The target is anhydro-N-acetylmuramic acid kinase from Actinomycetes.

Target sequence: MTKFHAIHTERLILRPLRQDDRAAVVRIQSDPETNRYNADPPDADQAGKQFEYWLSHWAEHGYGYFAVVEAATGEVVGVGGVQSKEMHDEKLLNLYYRFRASSWGKGYATEMAEAAVEWAEREVPERPVVISVALINKPSRRVAEKLGFKPYSEEDYQGQRSIHYRR

Starting minibinder, 81 residues: MRRSDFRLGGFSEFELYELAREEAEKLRNLRGVTVKQYLRILARRLKERILREMRSAGDDVTDAAVYKVVRDYYSINVQIN

Co-folded model of the target and the binder:
Amino acid sequence: MTKFHAIHTERLILRPLRQDDRAAVVRIQSDPETNRYNADPPDADQAGKQFEYWLSHWAEHGYGYFAVVEAATGEVVGVGGVQSKEMHDEKLLNLYYRFRASSWGKGYATEMAEAAVEWAEREVPERPVVISVALINKPSRRVAEKLGFKPYSEEDYQGQRSIHYRR
Amino acid sequence: MRRSDFRLGGFSEFELYELAREEAEKLRNLRGVTVKQYLRILARRLKERILREMRSAGDDVTDAAVYKVVRDYYSINVQIN
């Protein structure tokens, strides 16, 4: 199994999740502010289960959601990237991200996602990258559009009106 | 609390998540509900399935326990931005 080399962008380091990231990731995932568009926000226990599932995905597949590290500070400021998913009988890569609120407004979501999608299209070309965005989450719809993703479906997806994008 | 020790109706946590996934797939065309309503529907379906197929006495198969399983499953498996 090949060692994953961290991806460096202008301001971010995207690296595999590791056990030491648990506290930072749980804090980000369970923060009410970061969940403002989520109708059923995870509590800390559920965020811990998310983290463990994401770690197991790295162990099984050799890729997954990254710890997103701000290079200038060395701090984990977010979690995100691509992860294998099956939706409506299609095998795809799910593009996902969540950043701590104090790091919003810096263009980090777009910067991370561009690098992650470029990696995914090069290294896992058999799975198209899809981003699913709640209809009310206008900032993330703008991120998808900036990345050149196009909407291809809109539906009630597991209780939440969502737009699915691909490129 | 370790995930591998939890059981409901004689099913392990992993088995419960697989059952939840199967029931969620049967709801793929469900429309016009909130996330809260969706979770309640999924929990009702999962409870009915557990009670039909359970491997032990079902005294532990309560609405609250099944709803928690469904919420945990949803948290792990719904990655919408």

All structures and binding outcomes here come from computation rather than experiment.

Round 1 makes the swaps Arg28→Val and Val35→Trp in the starting design, the first template, and the pair is predicted to be severely damaging. In the template, loop residue Arg28 rests against the target's His88, while Val35 in helix 2 sits against the target's Ala39 and Gly159. The variant cannot be placed reliably on the target, so its contacts are unknown. Tryptophan may be too bulky for the space valine occupies, but either swap could be responsible. Neither is kept.

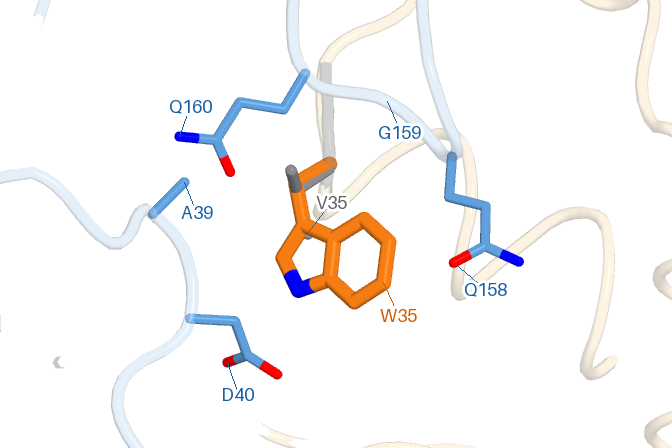
Val35→Trp, with the variant overlaid on the template's pose, showing the old side chain in gray, the new one in orange, and target residues Ala39, Asp40, Gln158, Gly159 and Gln160 in blue. Only one of the repeated predictions is pictured each time, with dashes for its possible hydrogen bonds; the text follows the consensus of the predictions, so the two can differ.

Round 2 combines Leu30→Tyr with Asn81→Leu, and the predicted effect is strongly negative. Leu30, in a binder loop, only grazes the target's Asp156. Asn81, the binder's C-terminal residue, is much more involved: it hydrogen-bonds to the backbone of the target's Leu95, Tyr97 and Ser132, and pairs its own backbone with the target's Ser132 and Ala134. Disturbing that arrangement is one possible cause and a poorly accommodated tyrosine is another, but the variant has no trustworthy pose to inspect. The template stands.

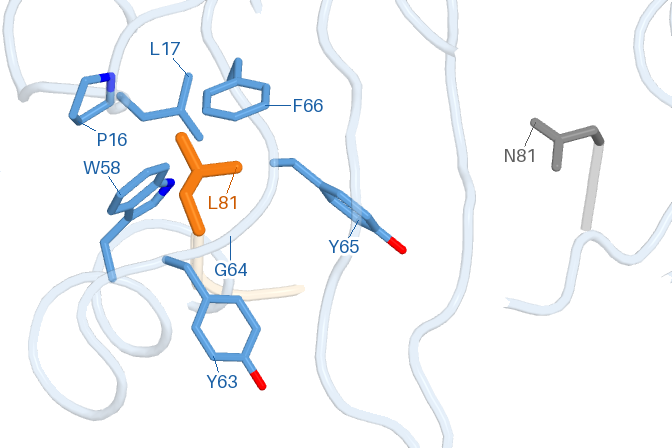
Asn81→Leu, with the variant overlaid on the template's pose and target residues including Pro16, Leu17, Trp58, Tyr63 and Tyr65 drawn.

Round 3 tries Leu39→Lys, which comes out ahead in the prediction. From helix 2, the leucine makes only glancing contact with the target's Asp40, whereas lysine forms a salt bridge with it. A flexible, positively charged side chain is a natural partner for a carboxylate, which probably explains the gain. Elsewhere, the binder's Arg71 gives up its own salt bridge to that aspartate, and the binder's Tyr38 gains a hydrogen bond to the target's Gln158. Lys39 enters the template.

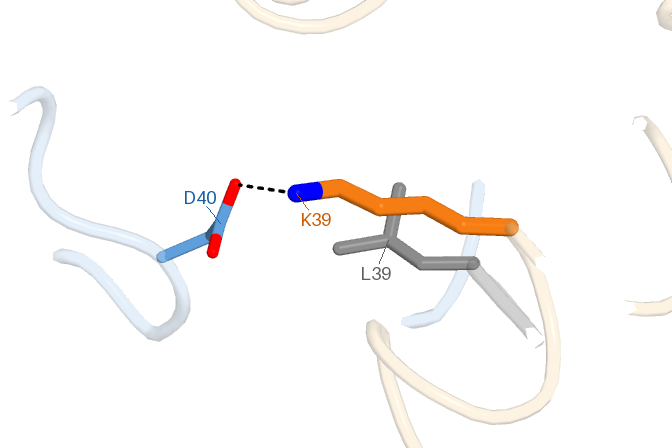
Leu39→Lys beside the target's Asp40.

In round 4, Gln79→Lys is predicted to be tolerated, with no real gain. Gln79, in the binder's C-terminal loop, hydrogen-bonds to the target's Tyr65 and Asn94 and lies against its Tyr65 and Tyr96. Lysine loses those hydrogen bonds and settles against the target's Trp54 and Tyr96. Laying its long side chain along aromatic rings may make up for the lost polar contacts. The template keeps glutamine.

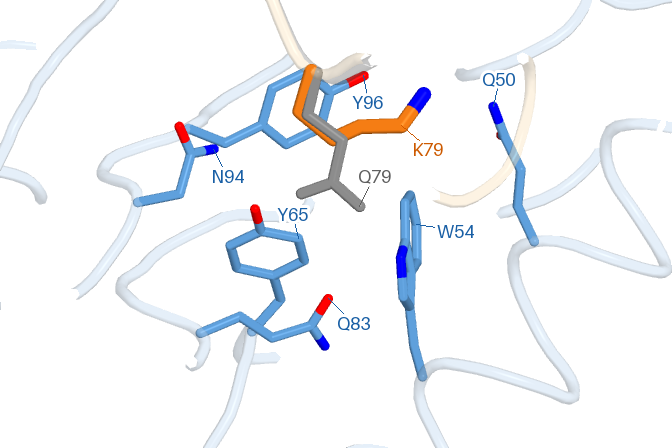
Gln79→Lys among target residues Gln50, Trp54, Tyr65, Gln83, Asn94 and Tyr96.

Round 5 tests Lys68→Arg and comes out level in the prediction. Lys68, in helix 3, sits near the target's Lys49, bringing like charges together. Arginine has no lasting contact with the target, but the binder's Arg71 now lies near that same lysine, and the binder's Gln79 loses its hold on the target's Tyr65. Although the binder's Asp72 is no longer close to the similarly charged target Asp45, the small gains and losses plausibly cancel. Lys68 stays.

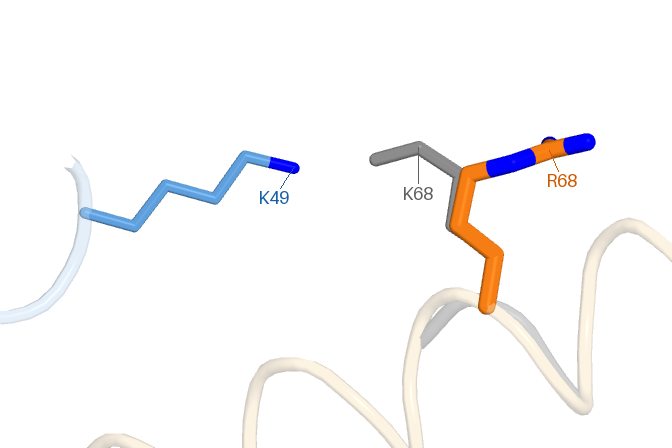
Lys68→Arg with the target's Lys49.

Round 6 pairs Arg28→His with Tyr74→Met, and the predicted effect is neutral. At loop position 28, histidine merely brushes the target's His88 and Glu155, where arginine leaned on the former. In helix 3, Tyr74 contacts the target's Asp40 and Gln158 and hydrogen-bonds to the latter's backbone; methionine retains only the packing against that glutamine. The binder's Tyr38 and Val78 also lose interactions with it. These losses do not explain an unchanged outcome, though they suggest that neither Arg28 nor the Tyr74 hydroxyl is essential here. The template is unchanged.

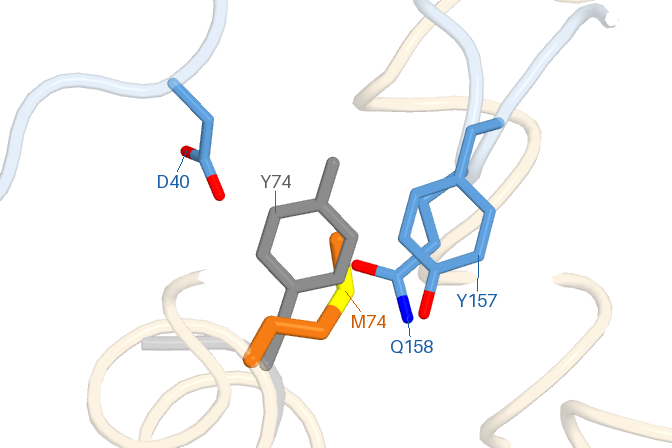
Tyr74→Met near target residues Asp40, Tyr157 and Gln158.

Round 7 makes the single swap Asn81→Val, which is predicted to be tolerated. Valine cannot reproduce the terminal asparagine's side-chain hydrogen bonds, yet it still nestles against the target's Tyr96, Tyr97 and Ile131 and keeps the backbone pairing with its Ser132 and Ala134. Backbone bonding and fit therefore seem to matter more than the amide. This also informs round 2: losing the amide is unlikely to explain that result alone, which leaves leucine's size and shape, Tyr30, or both as candidates. Asn81 remains in the template.

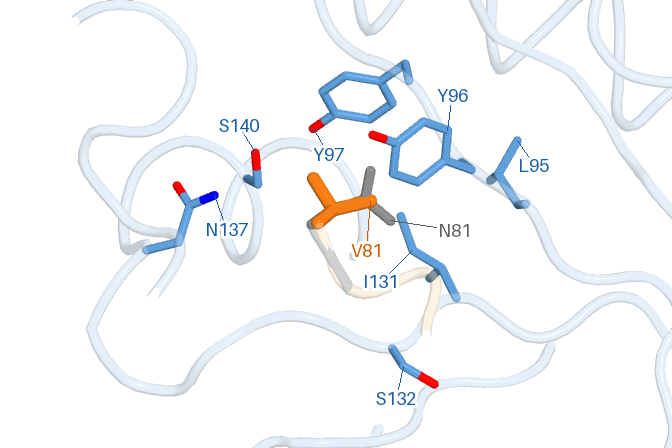
Asn81→Val surrounded by target residues Leu95, Tyr96, Tyr97, Ile131, Ser132, Asn137 and Ser140.

Round 8 introduces Met1→Leu and Gly32→Lys, and the variant comes out even with the template in the prediction. At the binder's N-terminus, methionine lies against the target's Glu52, while leucine only skims that residue and the target's Ser56. Loop position 32 hydrogen-bonds to the target's Asp156 through its backbone, which lysine does just as glycine did, perhaps explaining why the added side chain matters little. The binder's Tyr38 loses its hydrogen bond to the target's Gln158 without evident cost. Neither swap is carried forward.

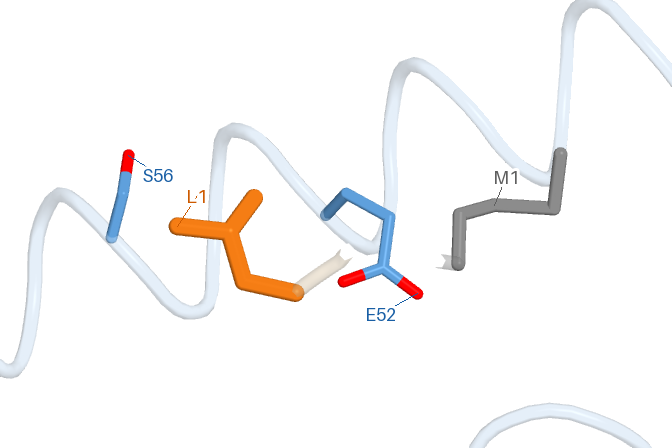
Met1→Leu, with the old binder overlaid on the new pose, near the target's Glu52 and Ser56.

In round 9, Ile80→Leu has essentially no predicted effect. Both isomers, in the binder's C-terminal loop, fit against the target's Ser132, Val133 and Ala134, and leucine exchanges contact with the target's Tyr157 for its Gln160. The site appears to accept either branching pattern in a hydrophobic side chain of this size. The template retains isoleucine.

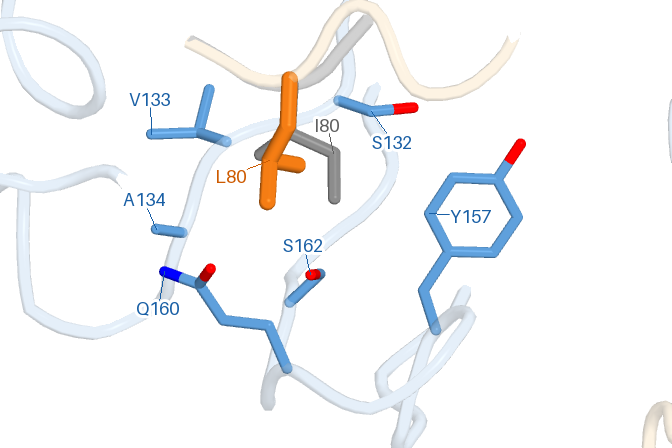
Ile80→Leu with target residues Ser132, Val133, Ala134, Tyr157, Gln160 and Ser162.

Round 10 brings Tyr38→Phe together with Ser75→Ala, and the pair is predicted to be advantageous. Each swap removes a hydroxyl. Phe38, in helix 2, still lies against the target's Gln158 but cannot hydrogen-bond to it, and the binder's Tyr73 now does so instead. Ala75, in helix 3, preserves serine's contact with the target's Gln46 and its backbone hydrogen bond to the target's Gln50. Shedding polar groups that are costly to strip of water may help when the contacts survive or are replaced, but the benefit cannot be assigned to either swap alone. Both join the template.

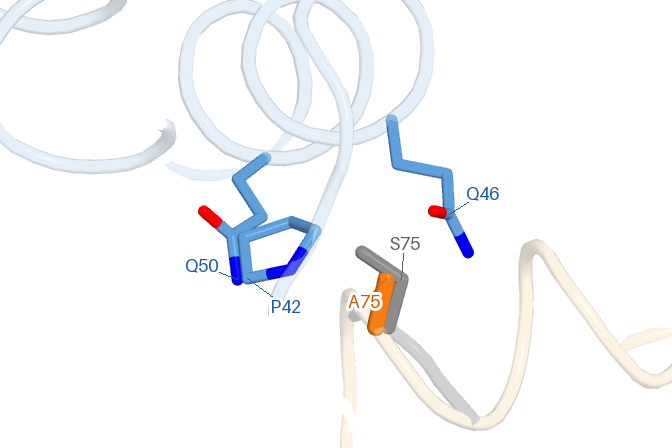
Ser75→Ala beside target residues Pro42, Gln46 and Gln50.

Round 11 applies Ala24→Leu and Phe38→Ile, and comes out behind in the prediction. In helix 1, Leu24 presses against the target's Gln158, which alanine scarcely reached. Ile38, however, loses the ring's contact with that glutamine and only grazes the target's Gly159. The binder's Tyr73 loses its hydrogen bond, and its Val78 and Ile80 lose contact with the target's Tyr157 and Ser132, respectively. A flat ring at 38 may support this target loop better than a branched chain, or Leu24 may crowd it. The template keeps Ala24 and Phe38.

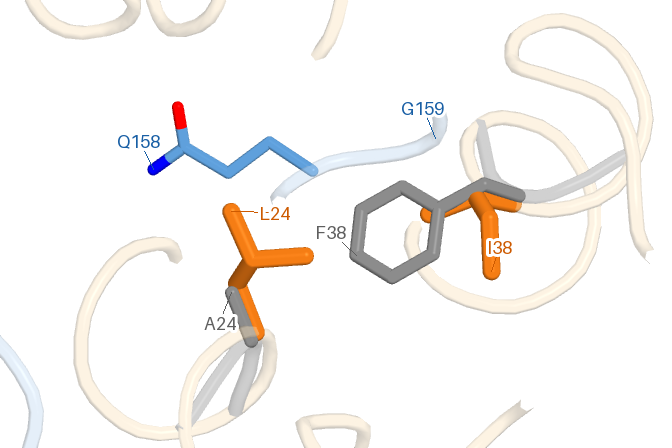
Phe38→Ile and Ala24→Leu around the target's Gln158 and Gly159.

For round 12, the swaps are Glu25→Arg and Arg28→Lys, and the predicted effect is negative. Glu25, in helix 1, sits against the target's His88 and hydrogen-bonds to both its side chain and its backbone. Arginine loses all of this and hardly reaches the target's Asp89, despite their opposite charges. In the adjoining loop, Lys28 drops the contact Arg28 made with the histidine, and the binder's Arg21 also loses a salt bridge to the target's Glu86. Since weakening the contact at 28 is tolerated in round 6, losing the hydrogen-bond acceptor at 25 is the likelier cause, though it is not tested alone. Both swaps are dropped.

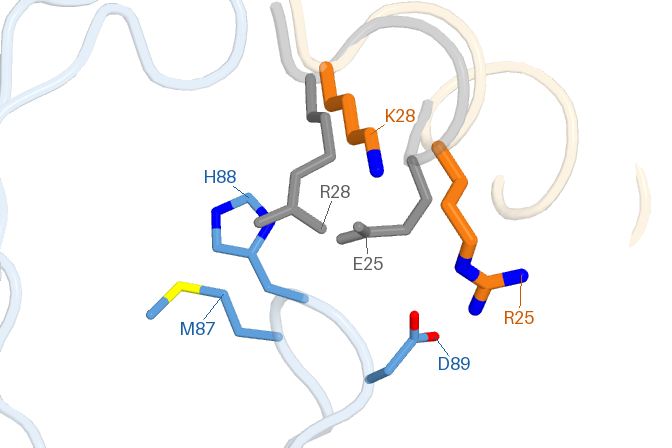
Glu25→Arg and Arg28→Lys near target residues Met87, His88 and Asp89.

Round 13 couples Ala75→Ser with Asn77→Phe, and the predicted effect is positive. Both positions lie in helix 3. The restored serine keeps alanine's contacts and adds a side-chain hydrogen bond to the target's Gln50, which it lacked before round 10. Position 77 trades a backbone hydrogen bond to the target's Lys85 for contact between its new ring and the target's Tyr53. Aromatic packing and a satisfied hydroxyl could each contribute, apparently outweighing losses that include the salt bridge from the binder's Glu13 to the target's Lys49. Both swaps go into the template.

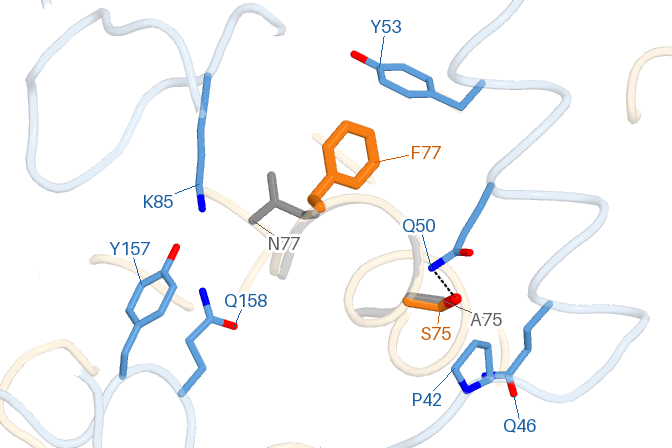
Ala75→Ser and Asn77→Phe with target residues including Gln46, Gln50, Tyr53 and Lys85.

Round 14 reverses a charge with Arg3→Glu, which is predicted to be tolerated without benefit. Neither side chain makes a persistent contact with the target from this N-terminal loop position, which probably accounts for the indifference. Arg3 is retained.

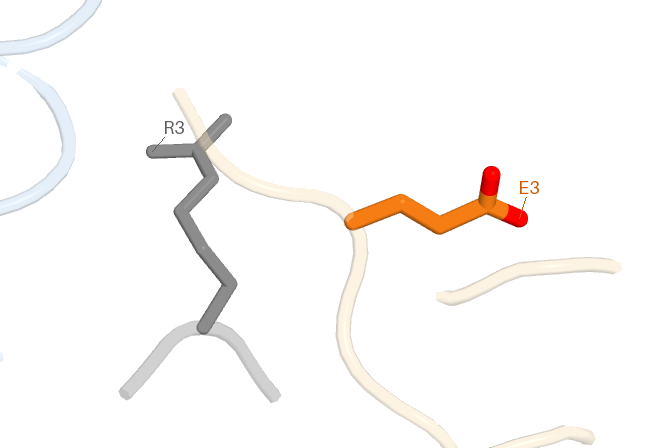
Arg3→Glu, with the old binder overlaid on the new pose and no target residue near enough to draw.

Round 15 makes the swaps Arg21→Tyr and Arg71→Ser, and comes out level in the prediction. In helix 1, tyrosine rests on the target's Glu86 as arginine did. In helix 3, Arg71 now forms a salt bridge with the target's Asp43 and a hydrogen bond with its Gln46, and the short serine keeps only a faint touch on that glutamine. The binder's Lys39 gains packing against the target's Asp40, which might compensate, or the arginine's bonds may simply be worth little. The template stays as it is.

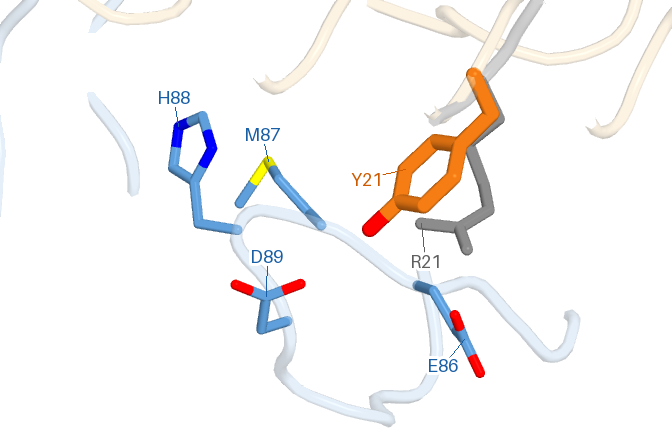
Arg21→Tyr alongside target residues Glu86, Met87, His88 and Asp89.

In round 16, Phe77→Glu and Gln79→His together are predicted to be damaging. Glu77 replaces the ring packing between helix 3 and the target's Tyr53 with a hydrogen bond. In the C-terminal loop, His79 still hydrogen-bonds to the target's Tyr65 and adds contact with its Tyr96, but loses the bond to its Asn94. The binder's Glu13 regains its salt bridge to the target's Lys49. Because lysine at 79 also loses glutamine's hydrogen bonds and is tolerated in round 4, replacing the ring at 77 with a charge is the more plausible cause, although histidine may contribute. Neither swap is adopted.

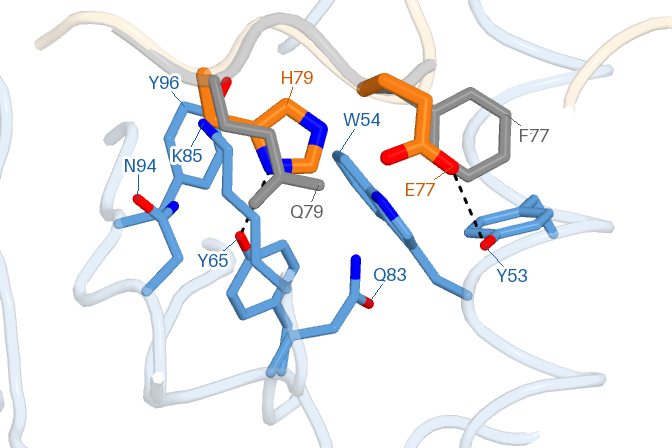
Gln79→His and Phe77→Glu among target residues including Tyr53, Tyr65, Lys85, Asn94 and Tyr96.

Round 17 tests Thr34→Ser with Arg71→Ala, and the predicted effect is neutral. At loop position 34, threonine and serine alike just brush the target's Gly159. Ala71 forfeits the salt bridge to the target's Asp43 and the hydrogen bond to its Gln46, this time with no new contact elsewhere. Together with round 15, this suggests that the helix 3 arginine adds little, perhaps because its bonds only just repay the cost of displacing water and fixing a long side chain. The template is left unchanged.

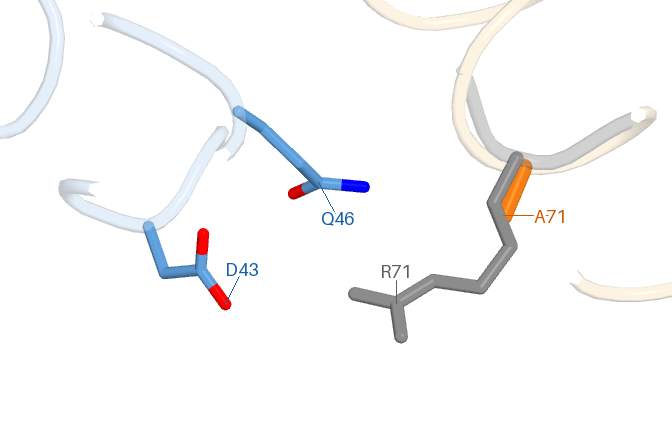
Arg71→Ala with the target's Asp43 and Gln46.

The best design is the template from round 13, which comes out far ahead of the start in the prediction and has a confidently modelled interface. It carries Tyr38→Phe, Leu39→Lys and Asn77→Phe, with position 75 back at its original serine.

Final sequence: MRRSDFRLGGFSEFELYELAREEAEKLRNLRGVTVKQFKRILARRLKERILREMRSAGDDVTDAAVYKVVRDYYSIFVQIN

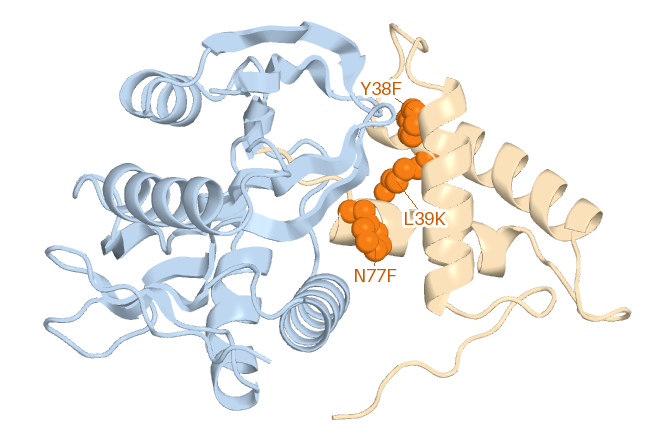
The whole final complex, with the target in pale blue, the binder in pale orange and the side chains that differ from the start as orange spheres.

Against this target, the predictions favor a positive side chain at binder position 39 to meet the target's Asp40, the only gain traced to a single swap. On the evidence of paired swaps, they also favor aromatic rings at 38, against the target's Gln158, and at 77, against its Tyr53, along with a hydrogen-bond acceptor such as glutamate at 25, facing its His88. Small residues suit position 75 beside the target's Gln46 and Gln50. The binder's C-terminus is modelled along the target's Ser132 to Ala134 strand, where the preference appears to be a medium-sized hydrophobic residue at 80 and a compact one, asparagine or valine, at 81 with its backbone pairing intact.

Binder positions 1, 3, 21, 32, 34, 68, 71 and 74 accept the swaps tried, as do 28 with histidine and 79 with lysine, but none of these brings a predicted gain. The predictions argue most strongly against Val28 with Trp35 and Tyr30 with Leu81 in the binder. They also disfavor Leu24 with Ile38, Arg25 with Lys28, and Glu77 with His79, combinations that each give up either an aromatic contact or the hydrogen bonds to the target's His88.